A nanobody against the clostridial UPF0122 protein E7322_07485

The surface that the nanobody covered on UPF0122 protein E7322_07485, from Clostridia, was mostly helical, with one short loop. It mixed leucines and histidines with charged side chains, many of them basic. None of these binders was made or assayed, so every structure and outcome is a computed prediction.

Target sequence, possibly one domain of the protein: MEKRVELTRLLDFYGGLLTEHRREIMRMHLEEDLSLQEIADNMDITRQGVHDALGKAQKQLEEYEQKLGLLKRYQFLQKALTECEIALQEKTDTARKKALDLIKEIKLSER

Starting nanobody: QVQLQESGGGLVQPGGSLRLSCAASGTTFSIYIMGWYRQAPGKERELVASINDDGRTEYAESVEGRFTISRDNVKNTLYLQMNSLKPEDTAMYYCRDSIEQSWGQGTQVTVSS

Modelled complex:
């Protein structure tokens, strides 16, 4: 389910840049787990139309991420902050230096 | 860009079986949902089977129980196993990723005695 989870996250970041039509179709399929037929019935379109809209939405979301990198940056920040928390719970100079290095890396990535 | 090439069609008698293949070129292939379409003469193209990246499938009612869609994400290949073929299955069959929105040449399936 990695792609489905990834697309759900991309929809959180970039859904406002999609048409309402594509955003709603993508949300129904990814988050509500509706079938192509169920979405087609809800939207009064064909199953082919739903399949096409899902593809266009995926393409747009991935293009936005390629250009803007918000998901990649979020994942980096979450990982780095988690490692920093773990390091700060240790009471050694080595752990403190590791935490400071992580903070410097975060600040550099935010430029 | 991913390019898709269909193969495996042919002439078969009613009740027979065929396995269609769709090979992708361009190698890095991470499409959320893929599908097989068909178009009979004088009719619109219809989506007969779809498959998600996690293997979940959906079929048109007219082929349910007779057709099986599968994908090999390592080989970037989409398959359609067609069993118990009927004359009304006669059509040009196309694979389609949901991203490119373009159609290839397709592969002809003809079911007649």
């Amino acid at each position: 389910m990695e792609k489905r989870v990834e697309l759900t996250r991309l929809l959180d970041f970039y859904g406002g840049l999609l048409t309402e039509h594509r955003r709603e179709i993508m949300r129904m399929h990814l988050e509500e787990d509706l079938s192509l037929q169920e979405i087609a019935d809800n939207m009064d379109i064909t199953r082919q139309g739903v399949h096409d809209a899902l593809g266009k939405a995926q393409k747009q979301l991935e293009e936005y991420e390629q250009k803007l990198g918000l998901l990649k940056r979020y994942q980096f920040l979450q990982k780095a902050l988690t490692e920093c928390e773990i390091a700060l719970q240790e009471k050694t100079d080595t752990a403190r230096k590791k935490a400071l290095d992580l903070i410097k890396e975060i600040k550099l990535s935010e430029r | 860009q991913v390019q898709l090439q269909e193969s495996g069609g042919g002439l078969v008698q009613p009740g027979g079986s065929l396995r269609l293949s769709c090979a992708a070129s361009g190698t890095t292939f991470s499409i959320y949902i893929m599908g097989w379409y068909r178009q009979a003469p004088g009719k619109e193209r219809e989506l007969v089977a779809s498959i998600n990246d996690d293997g979940r499938t959906e079929y048109a009612e007219s082929v349910e129980g007779r057709f099986t869609i599968s994908r090999d994400n390592v080989k970037n290949t989409l398959y359609l196993q067609m069993n118990s073929l009927k004359p009304e299955d006669t059509a040009m069959y196309y694979c389609r990723d949901s991203i490119e929105q373009s159609w290839g040449q397709g592969t002809q399936v003809t079911v007649s005695s």

Numbering runs sequentially along each chain, without an antibody scheme. In the starting model, the binder's Y32 lay among the target's K3, R4, L7, H29 and L30. The target's H51 was ringed by the binder's I33, Y37, L47 and S98, while binder R56, E58 and R96 formed salt bridges with target D33, R47 and D52, respectively. Each variant was built on the current lead, the best design up to then, and compared with it.

1. With I to N at position 31, predicted binding was on par with the current lead's. Both side chains only grazed the target's Q58, so this CDR1 position apparently asked little of its residue. The mutation was not kept.

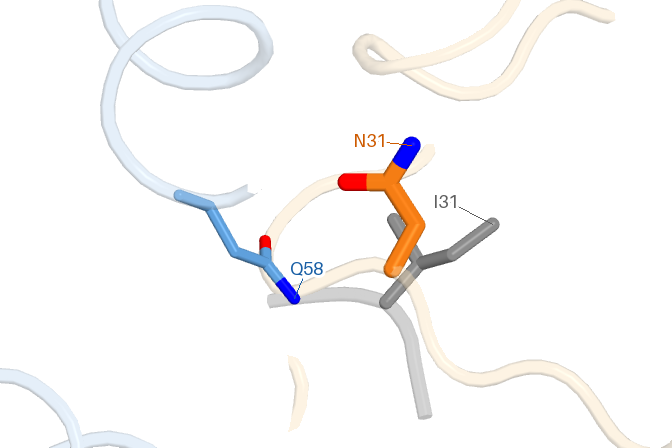
I to N at position 31 beside target Q58, with the old side chain gray, the new one orange and target residues blue. The close-ups each come from a single predicted structure, whose polar contacts are dashed; only those that persist from model to model count as bonds in the text.

2. Together, R to N at position 56, R to E at 96 and D to M at 97 were a large predicted loss, leaving no reliable pose. The arginines had paired with the target's D33 and D52. Removing one positive charge and reversing the other plausibly hurt, though neither change was isolated.

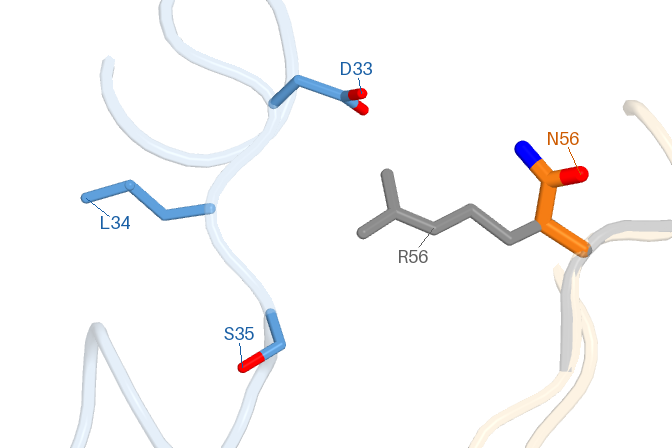
R to N at position 56, overlaid on the lead's pose, near target D33, L34 and S35.

3. Introducing G to H at position 35 badly compromised predicted affinity, and the binder could not be placed with confidence. This CDR1 glycine had just brushed the target's H51, and there was probably no room for a ring.

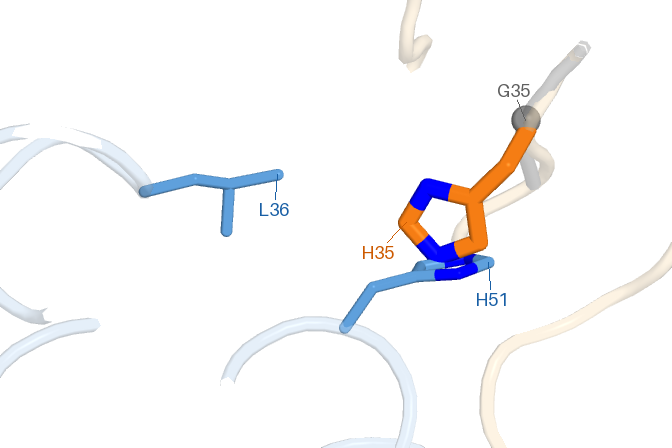
G to H at position 35, overlaid on the lead's pose, near target L36 and H51.

4. With I to D at position 33, modelled affinity fell far below the current lead's, and no dependable pose emerged. The isoleucine had nestled against the target's L36, H51 and L54, a largely nonpolar patch where burying a carboxylate would likely be costly.

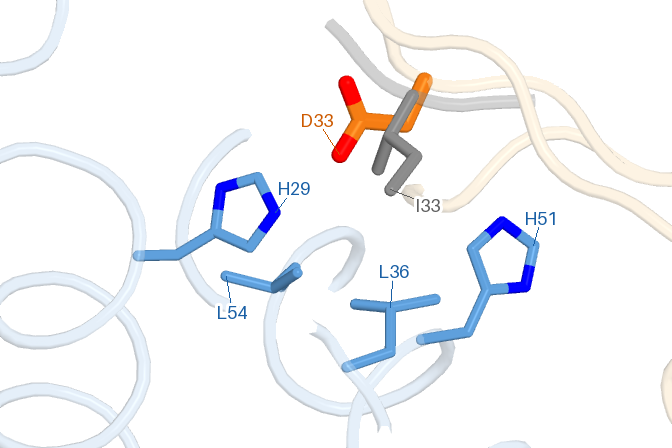
I to D at position 33, overlaid on the lead's pose, among target H29, L36, H51 and L54.

5. For R to N at position 56, D to Y at 97 and S to G at 98, the predicted change in binding was a steep decrease, with the pose unresolved. The variant gave up the arginine that bridged to target D33 and the serine resting on target H51, and put a bulky ring between those CDR3 positions 96 and 98. Any of these could have contributed.

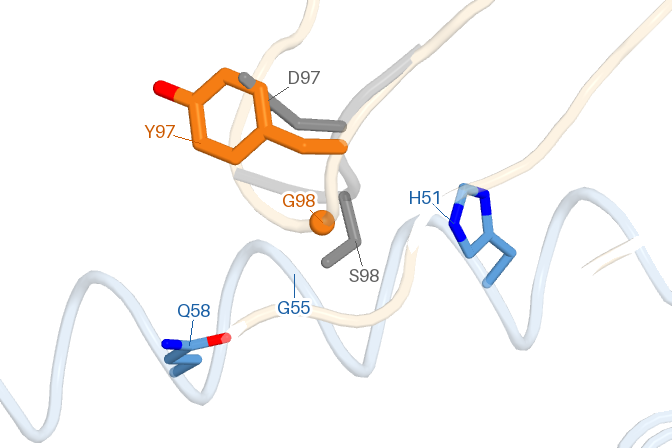
S to G at position 98 and D to Y at 97, overlaid on the lead's pose, near target H51, G55 and Q58.

6. Combining T to D at position 28, I to N at 31 and R to G at 56 gave what was probably a much worse binder, with no convincing modelled complex. The threonine had no stable target contact and the asparagine had been neutral alone, so suspicion fell on losing the bridge to target D33.

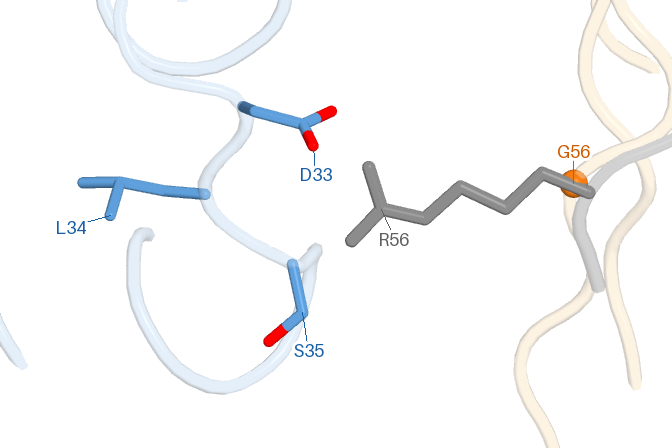
R to G at position 56, overlaid on the lead's pose, near target D33, L34 and S35.

7. After I to H at position 33, predicted binding was far worse than the current lead's, and the pose was uncertain. Like aspartate, a polar ring seemed a poor substitute for isoleucine against the target's L36 and L54.

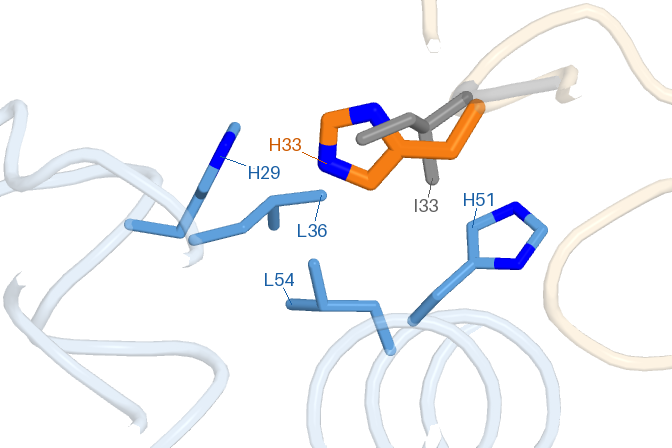
I to H at position 33, overlaid on the lead's pose, among target H29, L36, H51 and L54.

8. In CDR2, D to G at position 53, E to D at 58 and Y to F at 59 were a predicted gain, and this variant became the lead. The shorter acid kept its bridge to target R47 and its hydrogen bond to the target's Q37 backbone, while position 59 still only skimmed R47. Position 53 let go of target K3, but binder D54 gained a salt bridge with target R4, and binder N52 replaced Y32 as hydrogen-bond partner to target H29. Glycine may have let the loop resettle, though credit belonged to the set.

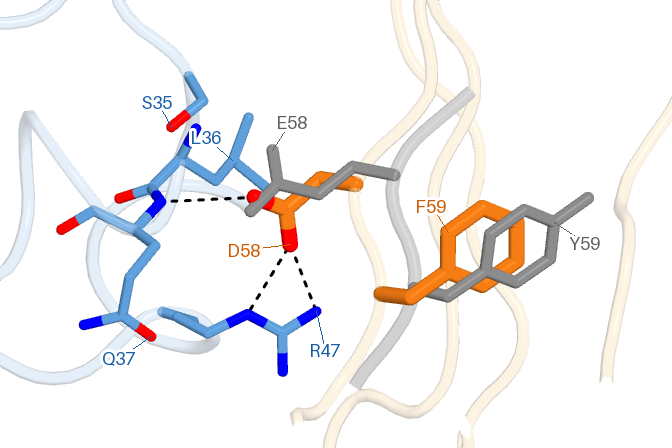
E to D at position 58 and Y to F at 59, near target S35, L36, Q37 and R47.

9. Introduced together, I to V at position 33, S to E at 50 and I to H at 99 severely compromised predicted affinity, leaving no trustworthy pose. Valine offered less bulk to the target's leucine patch, glutamate put a charge near target L36, and histidine replaced an aliphatic contact with target G55, Q58 and K59. Their effects could not be separated.

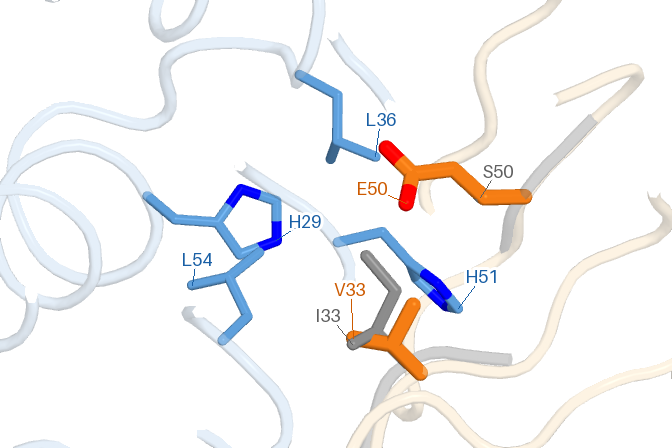
I to V at position 33 and S to E at 50, overlaid on the lead's pose, near target H29, L36, H51 and L54.

10. With G to Y at position 53, computed affinity declined sharply. The tyrosine reached the target's K3, but binder N52 lost its hydrogen bond to target H29 and binder D54 no longer lay against target R4. The ring apparently bought one contact by disturbing its neighbors.

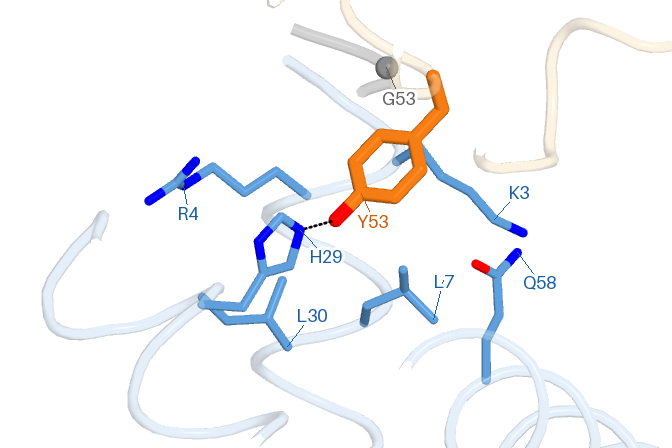
G to Y at position 53, with target K3, R4, L7, H29, L30 and Q58.

11. For F to V at position 59, I to L at 99 and Q to H at 101, the prediction was a large decrease in binding, without a credible pose. The two CDR3 residues had rested on the target helix from G55 to K59. Altered shapes may have fitted it poorly, but the contacts did not identify a cause.

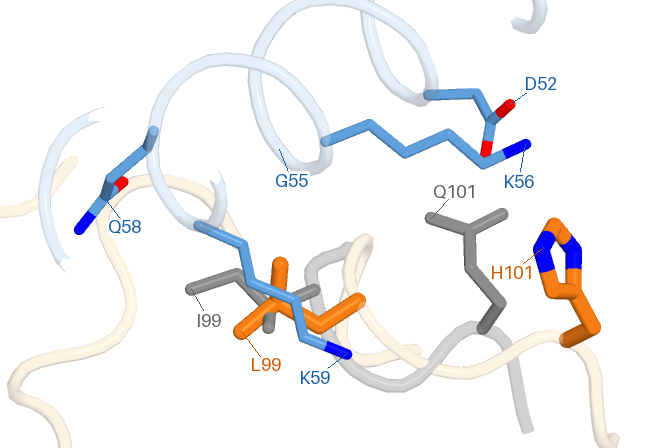
I to L at position 99 and Q to H at 101, near target D52, G55, K56, Q58 and K59.

12. I to N at position 31, N to D at 52 and I to V at 99 yielded what was probably a better binder by prediction, and all three were carried forward. Each position kept its target partners: Q58 for 31, H29 for 52, and G55, Q58 and K59 for 99. New hydrogen bonds joined binder R56 to target H29 and binder S98 to the target's H51 backbone. Since the change at 31 had been neutral earlier, the other two seemed likelier contributors.

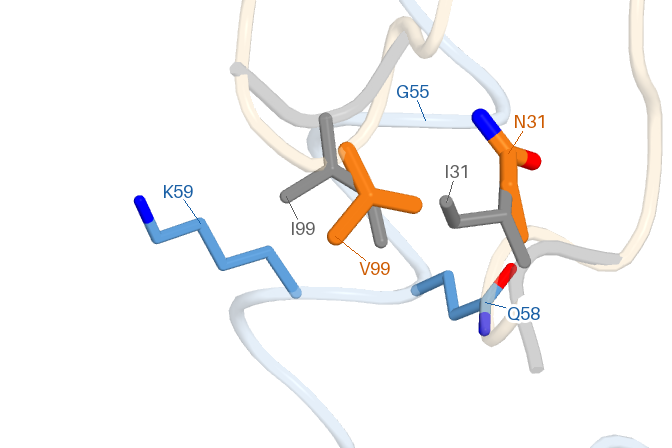
I to V at position 99 and I to N at 31, near target G55, Q58 and K59.

13. After S to N at position 50, R to T at 56 and F to V at 59, predicted binding was much worse than the current lead's. The asparagine gained contacts with target L36 and R47, but binder D58 slipped off L36, and threonine lost all of the arginine's bonds to target H29 and D33. That loss may have outweighed the additions.

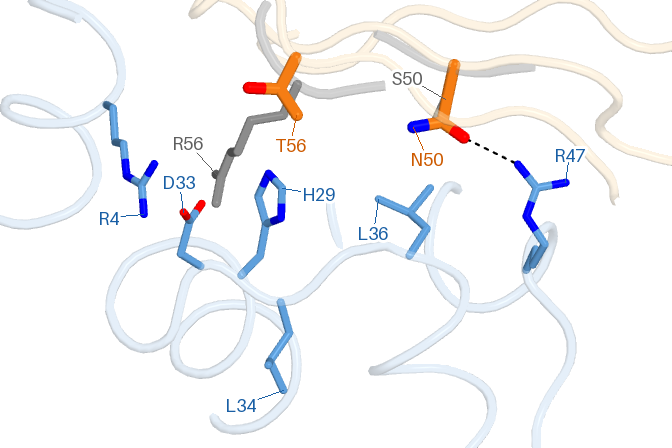
R to T at position 56 and S to N at 50, with target R4, H29, D33, L34, L36 and R47.

14. D to T at position 58 was a heavy predicted loss, and the model settled on no clear pose. Both glutamate and aspartate here had paired with the target's R47. Threonine could not, which suggested that the negative charge mattered.

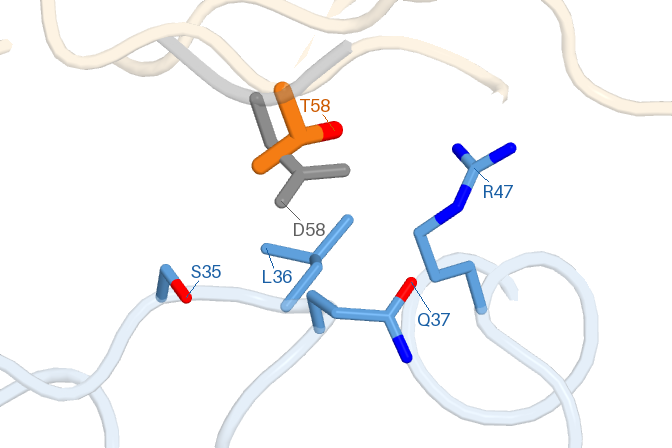
D to T at position 58, near target S35, L36, Q37 and R47.

15. Introducing S to N at position 98 improved predicted affinity and gave a new lead. Asparagine kept serine's hydrogen bond to the target's H51 backbone, added one to that histidine's side chain and reached target G55. Elsewhere, binder R56 drew closer to target D33, while binder I33 lost its backbone bond to H51. The longer amide probably helped by engaging H51 twice.

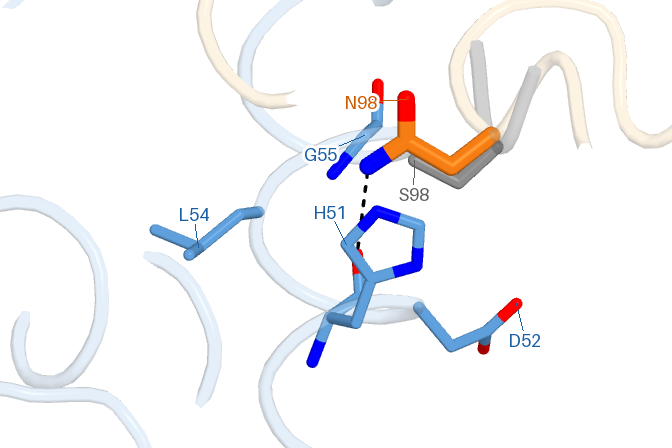
S to N at position 98, beside target H51, D52, L54 and G55.

16. With M to S at position 34, modelled affinity stayed level with the current lead's. Either residue made only glancing contact with target H51. Binder I33 regained its backbone bond to that histidine without evident benefit, and the mutation was dropped.

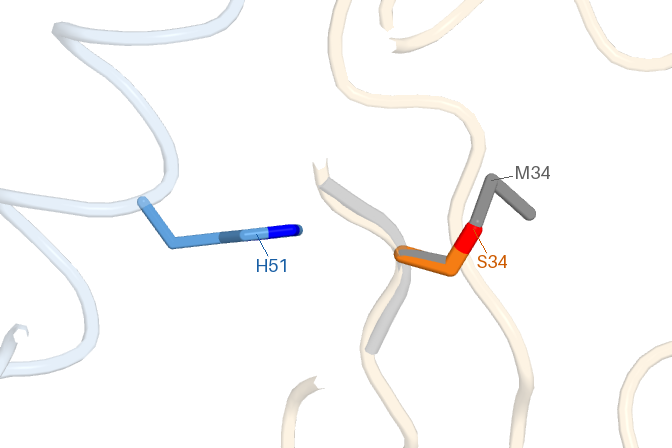
M to S at position 34, near target H51.

17. For D to L at position 52, the predicted change was a large decrease in binding. Leucine still touched the target's H29 but could not hydrogen-bond to it, as asparagine and aspartate had. Binder Y32 also lost contact with target R4 and L30, and binder S30 its bond to target Q58, suggesting that the polar link helped position CDR1.

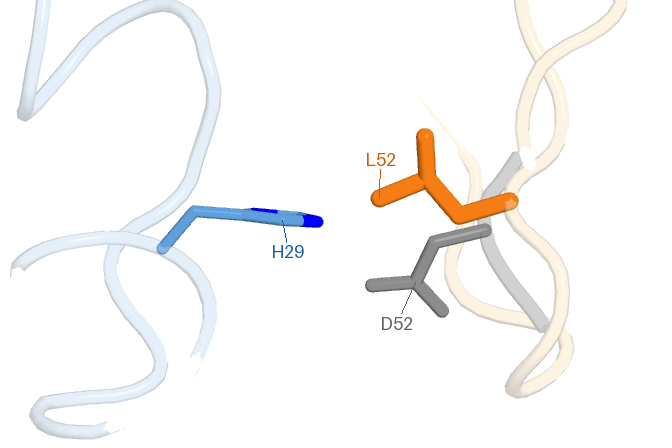
D to L at position 52, beside target H29.

The best design was therefore variant 15, carrying the mutations of variants 8, 12 and 15. It was predicted to bind far better than the start, with moderate confidence in its interface.

Final sequence: QVQLQESGGGLVQPGGSLRLSCAASGTTFSNYIMGWYRQAPGKERELVASIDGDGRTDFAESVEGRFTISRDNVKNTLYLQMNSLKPEDTAMYYCRDNVEQSWGQGTQVTVSS

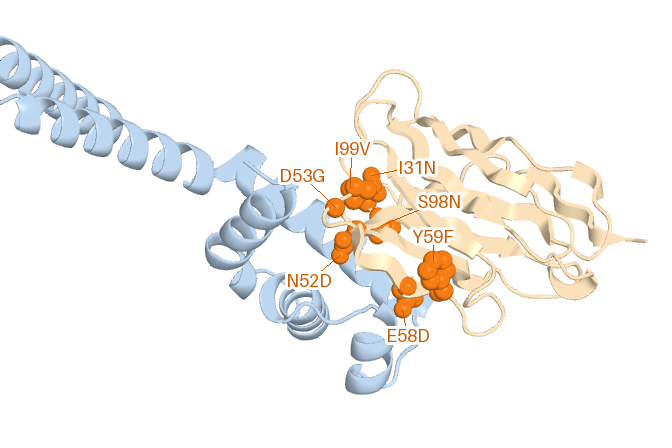
The final complex, with the target pale blue, the binder pale orange and side chains that differ from the start as orange spheres.

For this target, the predictions favored a snug center ringed by polar partners. At the center were the binder's isoleucine at 33 against the target's leucines, glycine at 35, and asparagine at 98 bonding to target H51. Around them, the binder did best with a hydrogen-bonding residue at 52 for target H29, an acid at 58 for target R47, and arginine at 56 for target D33, although that arginine was only ever replaced alongside other mutations. Binder Y32, Y37, L47 and D54 also carried the interface but were never varied, and R96 and V99 supplied contacts whose separate value stayed unknown. Positions 31 and 34 tolerated the polar residues tried. The predictions argued against polar side chains at 33, rings at 35 or 53, a purely hydrophobic residue at 52, and giving up the charges at 56 and 58.